Biochemist: The target is a bacterial AraC family transcriptional regulator, possibly a single domain of it.

Its sequence is MSAELLIAERFALDDLSFVEMVVWQLEAPVAGCEHALKYRLAYVIEGRCVVRYDNEAGKGDHRHIGGREMQYTFRSLDALQIDFWSDVSEREARK

The starting minibinder is QLSDEELVEEFFSRLTDLLERIGERNPRFRFRVVDIRYDPKTKRFRVRLRSENDPRIEFEVEVTRLNLAAVFAQAKKALLRR

Structural biologist: All structures and binding effects here are computed estimates that experiments would have to confirm.

Biochemist: Take arginine in place of Leu18, in the binder's first helix. The starting design has no reliable pose, so the leucine has no known partners. Should I prioritize this mutation?

Structural biologist: No, predicted binding falls. The variant has no reliable pose either, so contacts cannot explain why. The starting design remains the parent sequence.

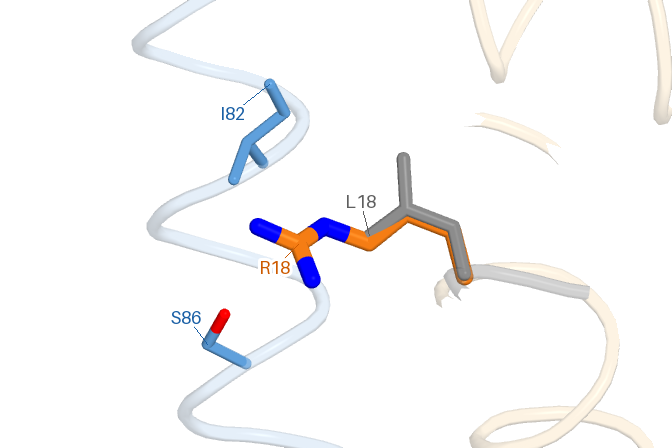
Arginine in place of Leu18 near target Ile82 and Ser86, with the old side chain gray, the new one orange and target residues blue. These views use one predicted model apiece and draw its polar contacts as dashes; only those that persist from model to model count as bonds in the text.

Biochemist: Consider leucine in place of loop residue Asn67, plus glycine in place of Ala73 and arginine in place of Lys77 in the second helix, all without known partners. Does this outperform the parent sequence?

Structural biologist: No, it is predicted to underperform and is dropped. Its placement is still uncertain; glycine may loosen the helix, but that is a guess.

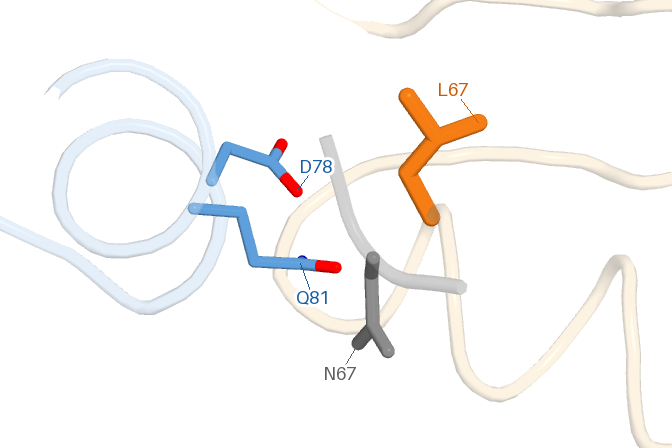
Leucine in place of Asn67, with target Asp78 and Gln81.

Biochemist: What affinity change is expected with methionine in place of Leu18, arginine in place of Ala70 and lysine in place of Leu80, again without established contacts?

Structural biologist: A predicted increase, making this the parent sequence. A credible pose emerges: Met18 lies against target Asp78, Gln81 and Ile82, and Arg70 forms a salt bridge with target Glu9. Lys80 has no steady partner. Flexible packing and charge pairing plausibly help, though neither is isolated.

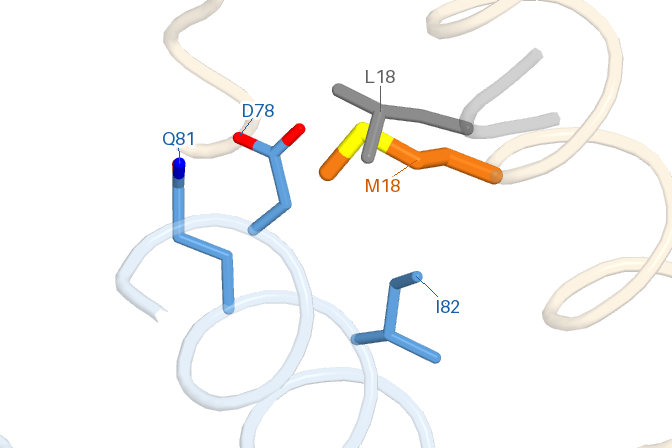
Methionine in place of Leu18, with target Asp78, Gln81 and Ile82.

Biochemist: Leu68, in the second helix, rests on target Gln81 and Trp85 and makes a backbone hydrogen bond to Gln81. Comment on isoleucine in place of Leu68.

Structural biologist: It favours binding in the model and is carried forward. Ile68 keeps the Gln81 contacts but leaves Trp85. Elsewhere, binder Arg28 reaches target Leu13, while binder Arg25 trades a salt bridge with target Glu90 for a backbone hydrogen bond to Ser89. The benefit may come from these adjustments.

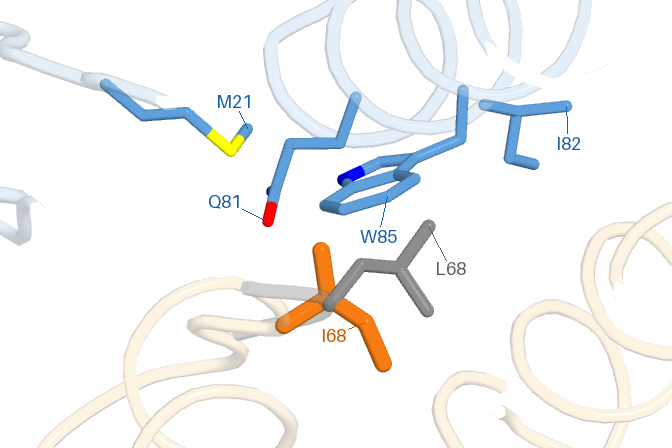
Isoleucine in place of Leu68, with target Met21, Gln81, Ile82 and Trp85.

Biochemist: Now methionine in place of Arg14, histidine in place of Arg65, arginine in place of Leu66 and isoleucine in place of Asn67. Arg14 pairs with target Asp78. In the loop, Arg65 meets target Glu4 and Leu6, the Leu66 backbone bonds to target Gln81, and Asn67 touches target Ile7. Is association disrupted?

Structural biologist: Yes, severely, by prediction, so the parent sequence stays. No dependable pose survives. Removing arginines that pair with acidic residues is a likely contributor.

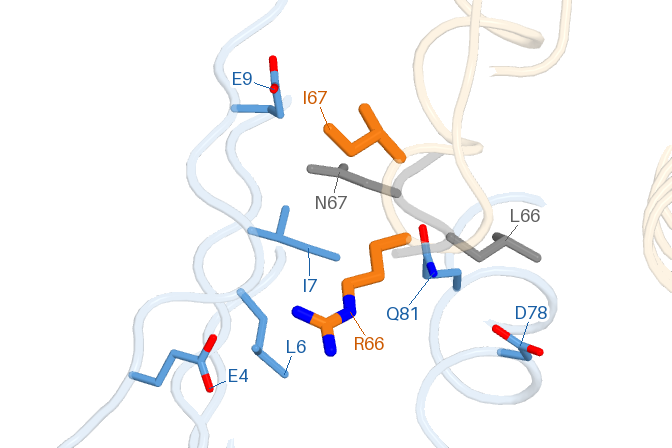
Arginine in place of Leu66 and isoleucine in place of Asn67, with target Glu4, Leu6, Ile7 and Gln81.

Biochemist: Should I prioritize glycine in place of Arg14, tyrosine in place of Arg28 and leucine in place of Ala69? Arg14 pairs with target Asp78, loop residue Arg28 with target Glu92 while also holding Leu13, and Ala69 sits against target Glu9 and Met21.

Structural biologist: No, leave it out; predicted binding drops sharply. The pose becomes uncertain. Salt bridges are forfeited, and leucine may be too bulky for the space at 69.

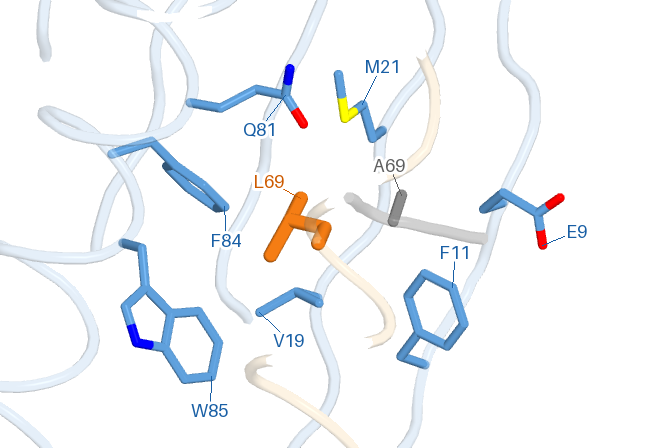
Leucine in place of Ala69, with target Glu9, Phe11, Met21, Gln81 and Trp85.

Biochemist: Take valine in place of Ile22, serine in place of Ala69 and leucine in place of Lys77. Ile22, in the first helix, touches target Trp85, Ala69 touches target Glu9 and Met21, and Lys77 has no steady partner. Does this beat the parent sequence?

Structural biologist: Yes, it is predicted to, and takes over. The binder shifts, bringing Val22 onto target Ile82 and Leu77 onto target Leu13. Ser69 nestles among target Phe11, Met21 and Trp85 and hydrogen bonds to Gln81. A small hydroxyl and added hydrophobic packing may both contribute.

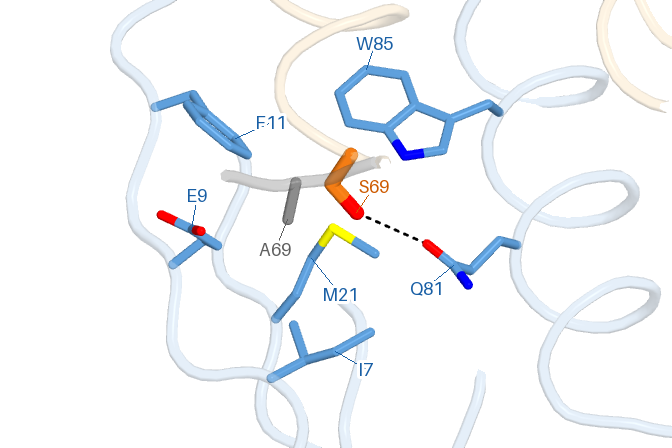
Serine in place of Ala69, with target Phe11, Met21, Gln81 and Trp85.

Biochemist: Next come alanine in place of Asn26, arginine in place of Thr64, valine in place of Leu66 and tyrosine in place of Phe72. Loop residue Asn26 bonds to the backbone of target Ser89, Thr64 has no steady partner, Leu66 bonds through its backbone to target Gln81, and Phe72 lies on target Trp85. What is the expected affinity change?

Structural biologist: A computed increase, and the mutations are kept. In a shifted pose, Ala26 and Tyr72 both contact target Trp85, and the tyrosine hydrogen bonds to target Glu92. Val66 retains the backbone bond, while Arg64 finds no lasting partner. Better enclosure of the tryptophan may explain the gain.

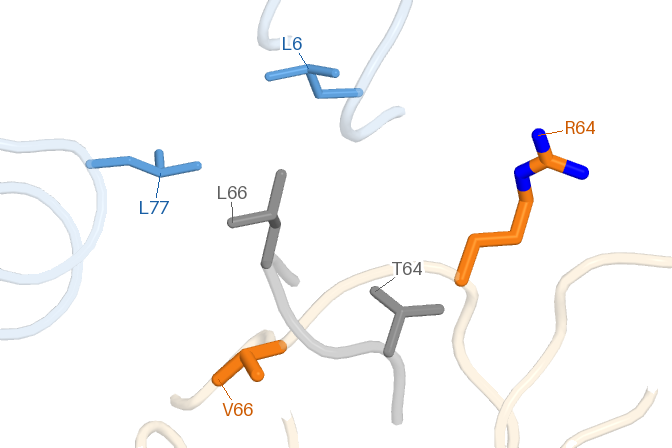
Valine in place of Leu66 and arginine in place of Thr64, with target Leu6 and Leu77.

Biochemist: Comment on glutamine in place of Arg14, leucine in place of Val22 and lysine in place of Arg25, all in the first helix. Arg14 pairs with target Asp78, the other two rest on target Trp85, and Arg25 also bonds to target Ser86.

Structural biologist: They strongly disfavour modelled binding and are discarded. The pose moves, with Gln14 only grazing target Asp78 and Leu22 only grazing target Ile82 and Trp85. Lys25 pairs with target Asp83 but approaches the like-charged Arg75. Losing both the Asp78 salt bridge and the tryptophan packing probably matters.

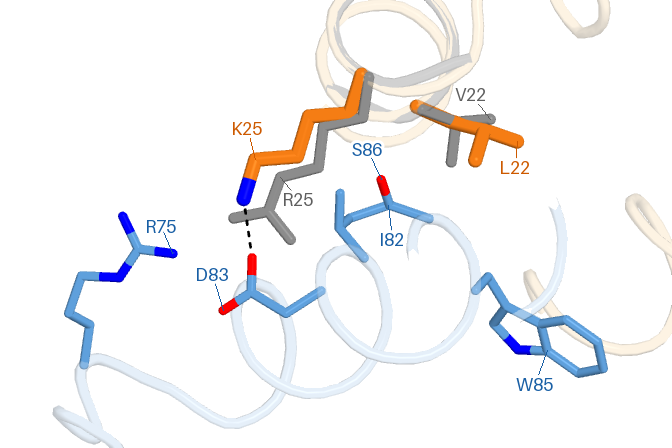
Lysine in place of Arg25 and leucine in place of Val22, with target Arg75, Ile82, Asp83, Trp85 and Ser86.

Biochemist: Does leucine in place of Ile68, with leucine in place of Lys76, disrupt association? Ile68 holds target Gln81, and Lys76, in the same helix, forms a salt bridge with target Glu92.

Structural biologist: No, association is predicted to improve, giving a new parent sequence. The binder resettles, with Leu68 against target Asp78 and still bonded to Gln81, and binder Met18 now on target Trp85. Leu76 merely brushes target Leu13 and Trp85. Since isoleucine wins at 68 earlier, the preference there may depend on context, or the gain may come from position 76.

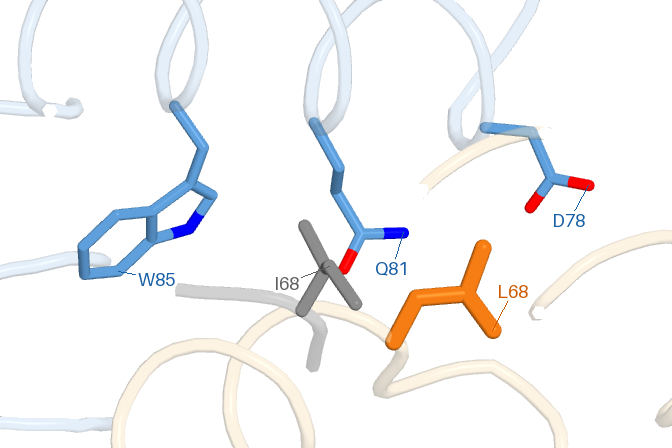
Leucine in place of Ile68, with target Asp78, Gln81 and Trp85.

Biochemist: Should I prioritize glutamate in place of each of Asp17, Arg65 and Gln74? Asp17 skims target Ile82, Arg65 now has no steady partner, and Gln74 skims target Phe11.

Structural biologist: No, predicted binding falls steeply, so they are set aside. None of the glutamates finds a partner, and binder Met18 and Val22 leave target Trp85. Extra negative charge may suit this acidic surface poorly.

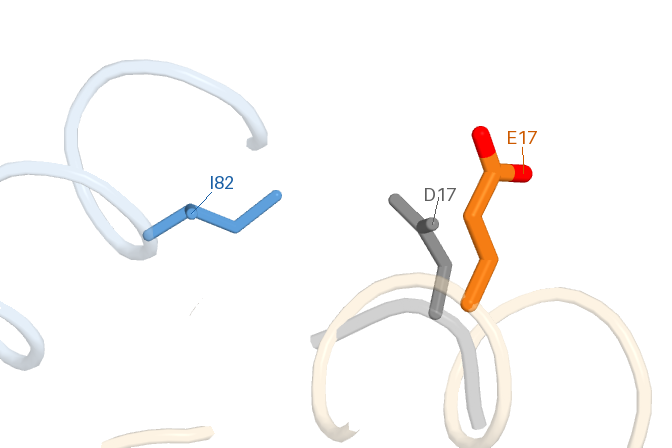
Glutamate in place of Asp17, with target Ile82.

Biochemist: Consider glycine in place of Val22, glutamine in place of Ser69 and lysine in place of Leu77. Val22 covers target Trp85 and Ser86, Ser69 touches target Met21 and bonds to Gln81 and Trp85, and Leu77 meets target Leu13. Does this outperform the parent sequence?

Structural biologist: No, it is predicted to do far worse and is rejected. No convincing pose remains. Glycine and lysine give up hydrophobic packing, and glutamine, like leucine before, may overfill position 69.

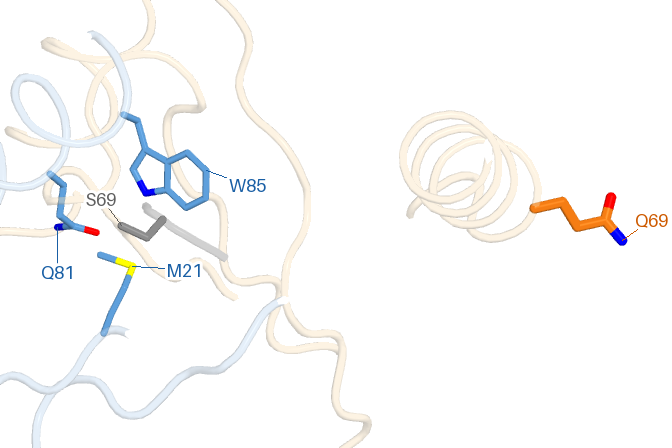
Glutamine in place of Ser69, with target Met21, Gln81 and Trp85.

Biochemist: What affinity change is expected from leucine in place of Met18 and asparagine in place of Ala26? Met18 lies on target Ile82 and Trp85, and Ala26 on target Ser89.

Structural biologist: A large predicted decrease, so both reversions are dropped. Leu18 contacts target Asp78 and Ile82 but misses Trp85, which binder Val22 also loses. Asn26 hardly reaches target Ser86 and Ser89. Unbranched methionine may reach the ring more easily, though the asparagine could be responsible.

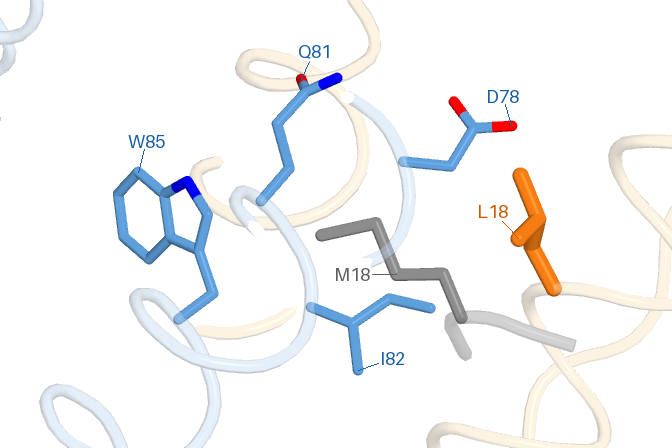
Leucine in place of Met18, with target Asp78, Gln81, Ile82 and Trp85.

Biochemist: Comment on lysine in place of Arg21, alanine in place of Val22 and leucine in place of Ala26. Arg21, in the first helix, touches target Ile82 near Arg75, Val22 covers target Trp85 and Ser86, and Ala26 meets target Ser89.

Structural biologist: They strongly disfavour predicted binding, and the parent sequence stands. The binder shifts: Leu26 takes over target Trp85 and Ser86, Ala22 moves to target Ile82, and Lys21 scarcely touches it. Binder Met18 loses both its partners, suggesting that redistributing bulk unseats the helix.

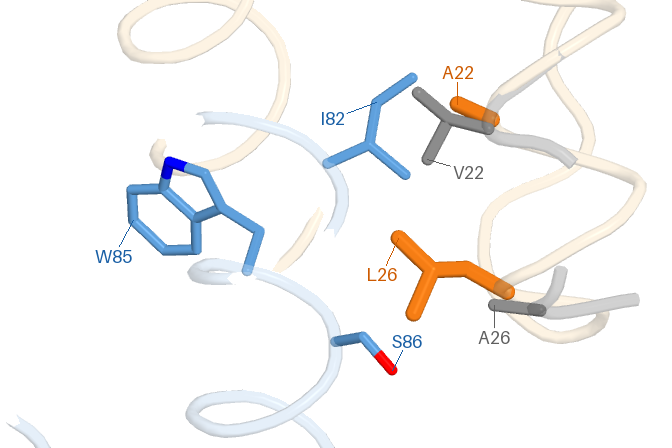
Leucine in place of Ala26 and alanine in place of Val22, with target Ile82, Trp85 and Ser86.

Biochemist: Does glutamate in place of Gln74 disrupt association on its own? The glutamine only skims target Phe11.

Structural biologist: Yes, the model shows heavy disruption, so glutamine stays. Glu74 has no steady partner, the pose shifts, and binder Met18 leaves target Trp85. The lost local contact seems too slight to explain this; repulsion from the acidic target is possible. This mutation could also account for the earlier result with three glutamates.

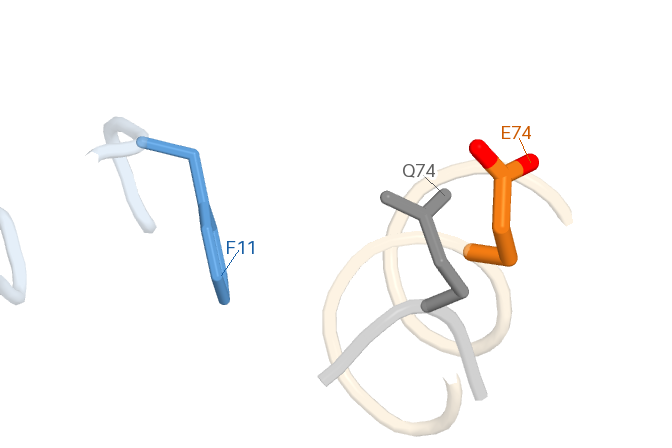
Glutamate in place of Gln74, with target Phe11.

Biochemist: Should I prioritize glutamine in place of Arg21, which touches target Ile82 close to the like-charged Arg75?

Structural biologist: There is no particular reason to; predicted binding is about the same, and arginine stays. Gln21 keeps the packing without the charge clash, so that repulsion apparently costs little.

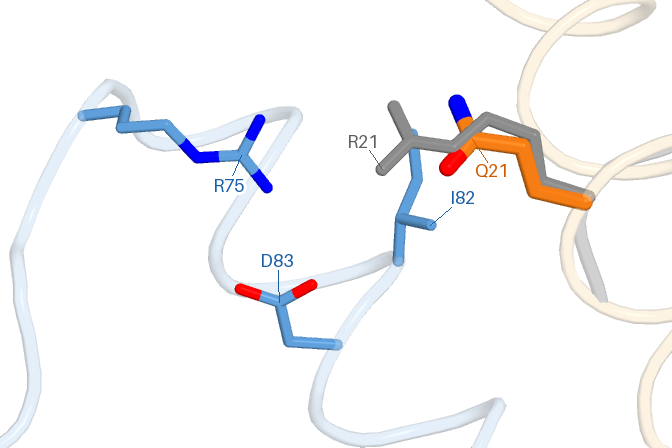
Glutamine in place of Arg21, with target Arg75, Ile82 and Asp83.

Biochemist: Take tyrosine in place of Arg25, leucine in place of Phe29, glutamate in place of Leu68 and leucine in place of Lys80. Arg25 pairs with target Asp87 and Glu90, and loop residue Phe29 covers target Glu92 and Ala93. Leu68 meets target Asp78 and Gln81, while Lys80 now pairs with target Asp14 and Glu92. Does this outperform the parent sequence?

Structural biologist: No, it is predicted to fall far short and is not kept. The pose is no longer trustworthy. Removing salt bridges while placing a carboxylate beside target Asp78 probably spoils the charge match.

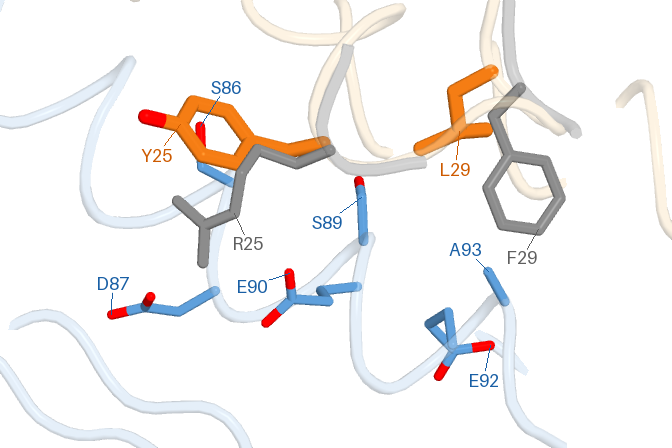
Tyrosine in place of Arg25 and leucine in place of Phe29, with target Asp87, Glu90, Glu92 and Ala93.

Biochemist: What affinity change is expected with proline in place of Arg21, serine in place of Ala26 and leucine in place of Arg28? These touch target Ile82, Ser89 and Ala93 respectively, with Arg28 bonding to the Ala93 backbone.

Structural biologist: A large computed decrease, leaving the parent sequence unchanged. Pro21 still touches target Ile82 and Ser26 bonds to the backbone of target Ser89, but Leu28 has no steady partner. Binder Met18 and Val22 lose target Trp85, perhaps because proline distorts their helix.

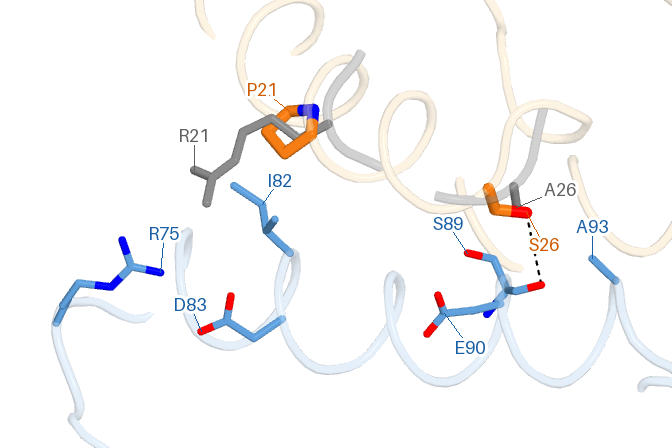
Serine in place of Ala26 and proline in place of Arg21, with target Ile82, Ser89 and Ala93.

Biochemist: Which design comes out best overall?

Structural biologist: The variant that introduces leucine at 68 and 76, with a confident modelled interface and far better predicted binding than the start.

Its sequence is QLSDEELVEEFFSRLTDMLERVGERAPRFRFRVVDIRYDPKTKRFRVRLRSENDPRIEFEVEVRRVNLSRVYAQALLALKRR

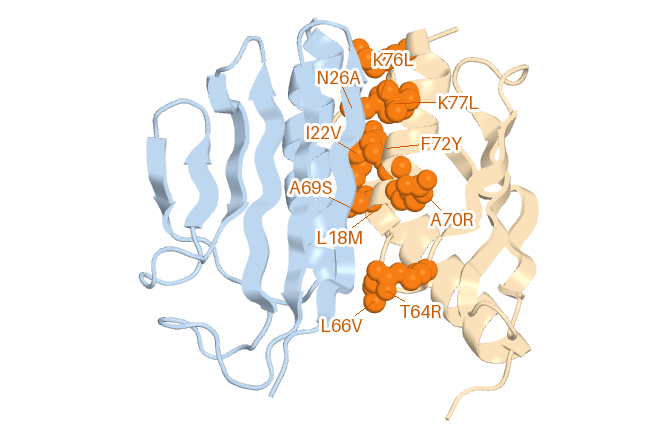
The final complex, with the target pale blue, the binder pale orange and side chains that differ from the start as orange spheres.

Biochemist: What does this target want from a binder?

Structural biologist: The predictions favor enclosing target Trp85 with the binder's flexible Met18, compact Val22, aromatic Tyr72 and small Ser69 and Ala73. Target Gln81 hydrogen bonds with the binder backbone at 66, 68 and 69. Binder Leu77 covers target Leu13, while Ala26, Arg28 and Phe29 hold the stretch from target Ser89 to Ala93.

Around that core, they favor positive side chains facing acids: binder Arg14 for target Asp78, Arg25 for Asp87 and Glu90, Arg70 for Glu9, and Lys80 for Asp14 and Glu92. Binder position 21 tolerates glutamine.

The clearest thing to avoid is glutamate at binder position 74. Bulk at 69, glycine or proline in the helices, and removal of those salt bridges also accompany weaker predicted binding, though only ever in combination with other mutations.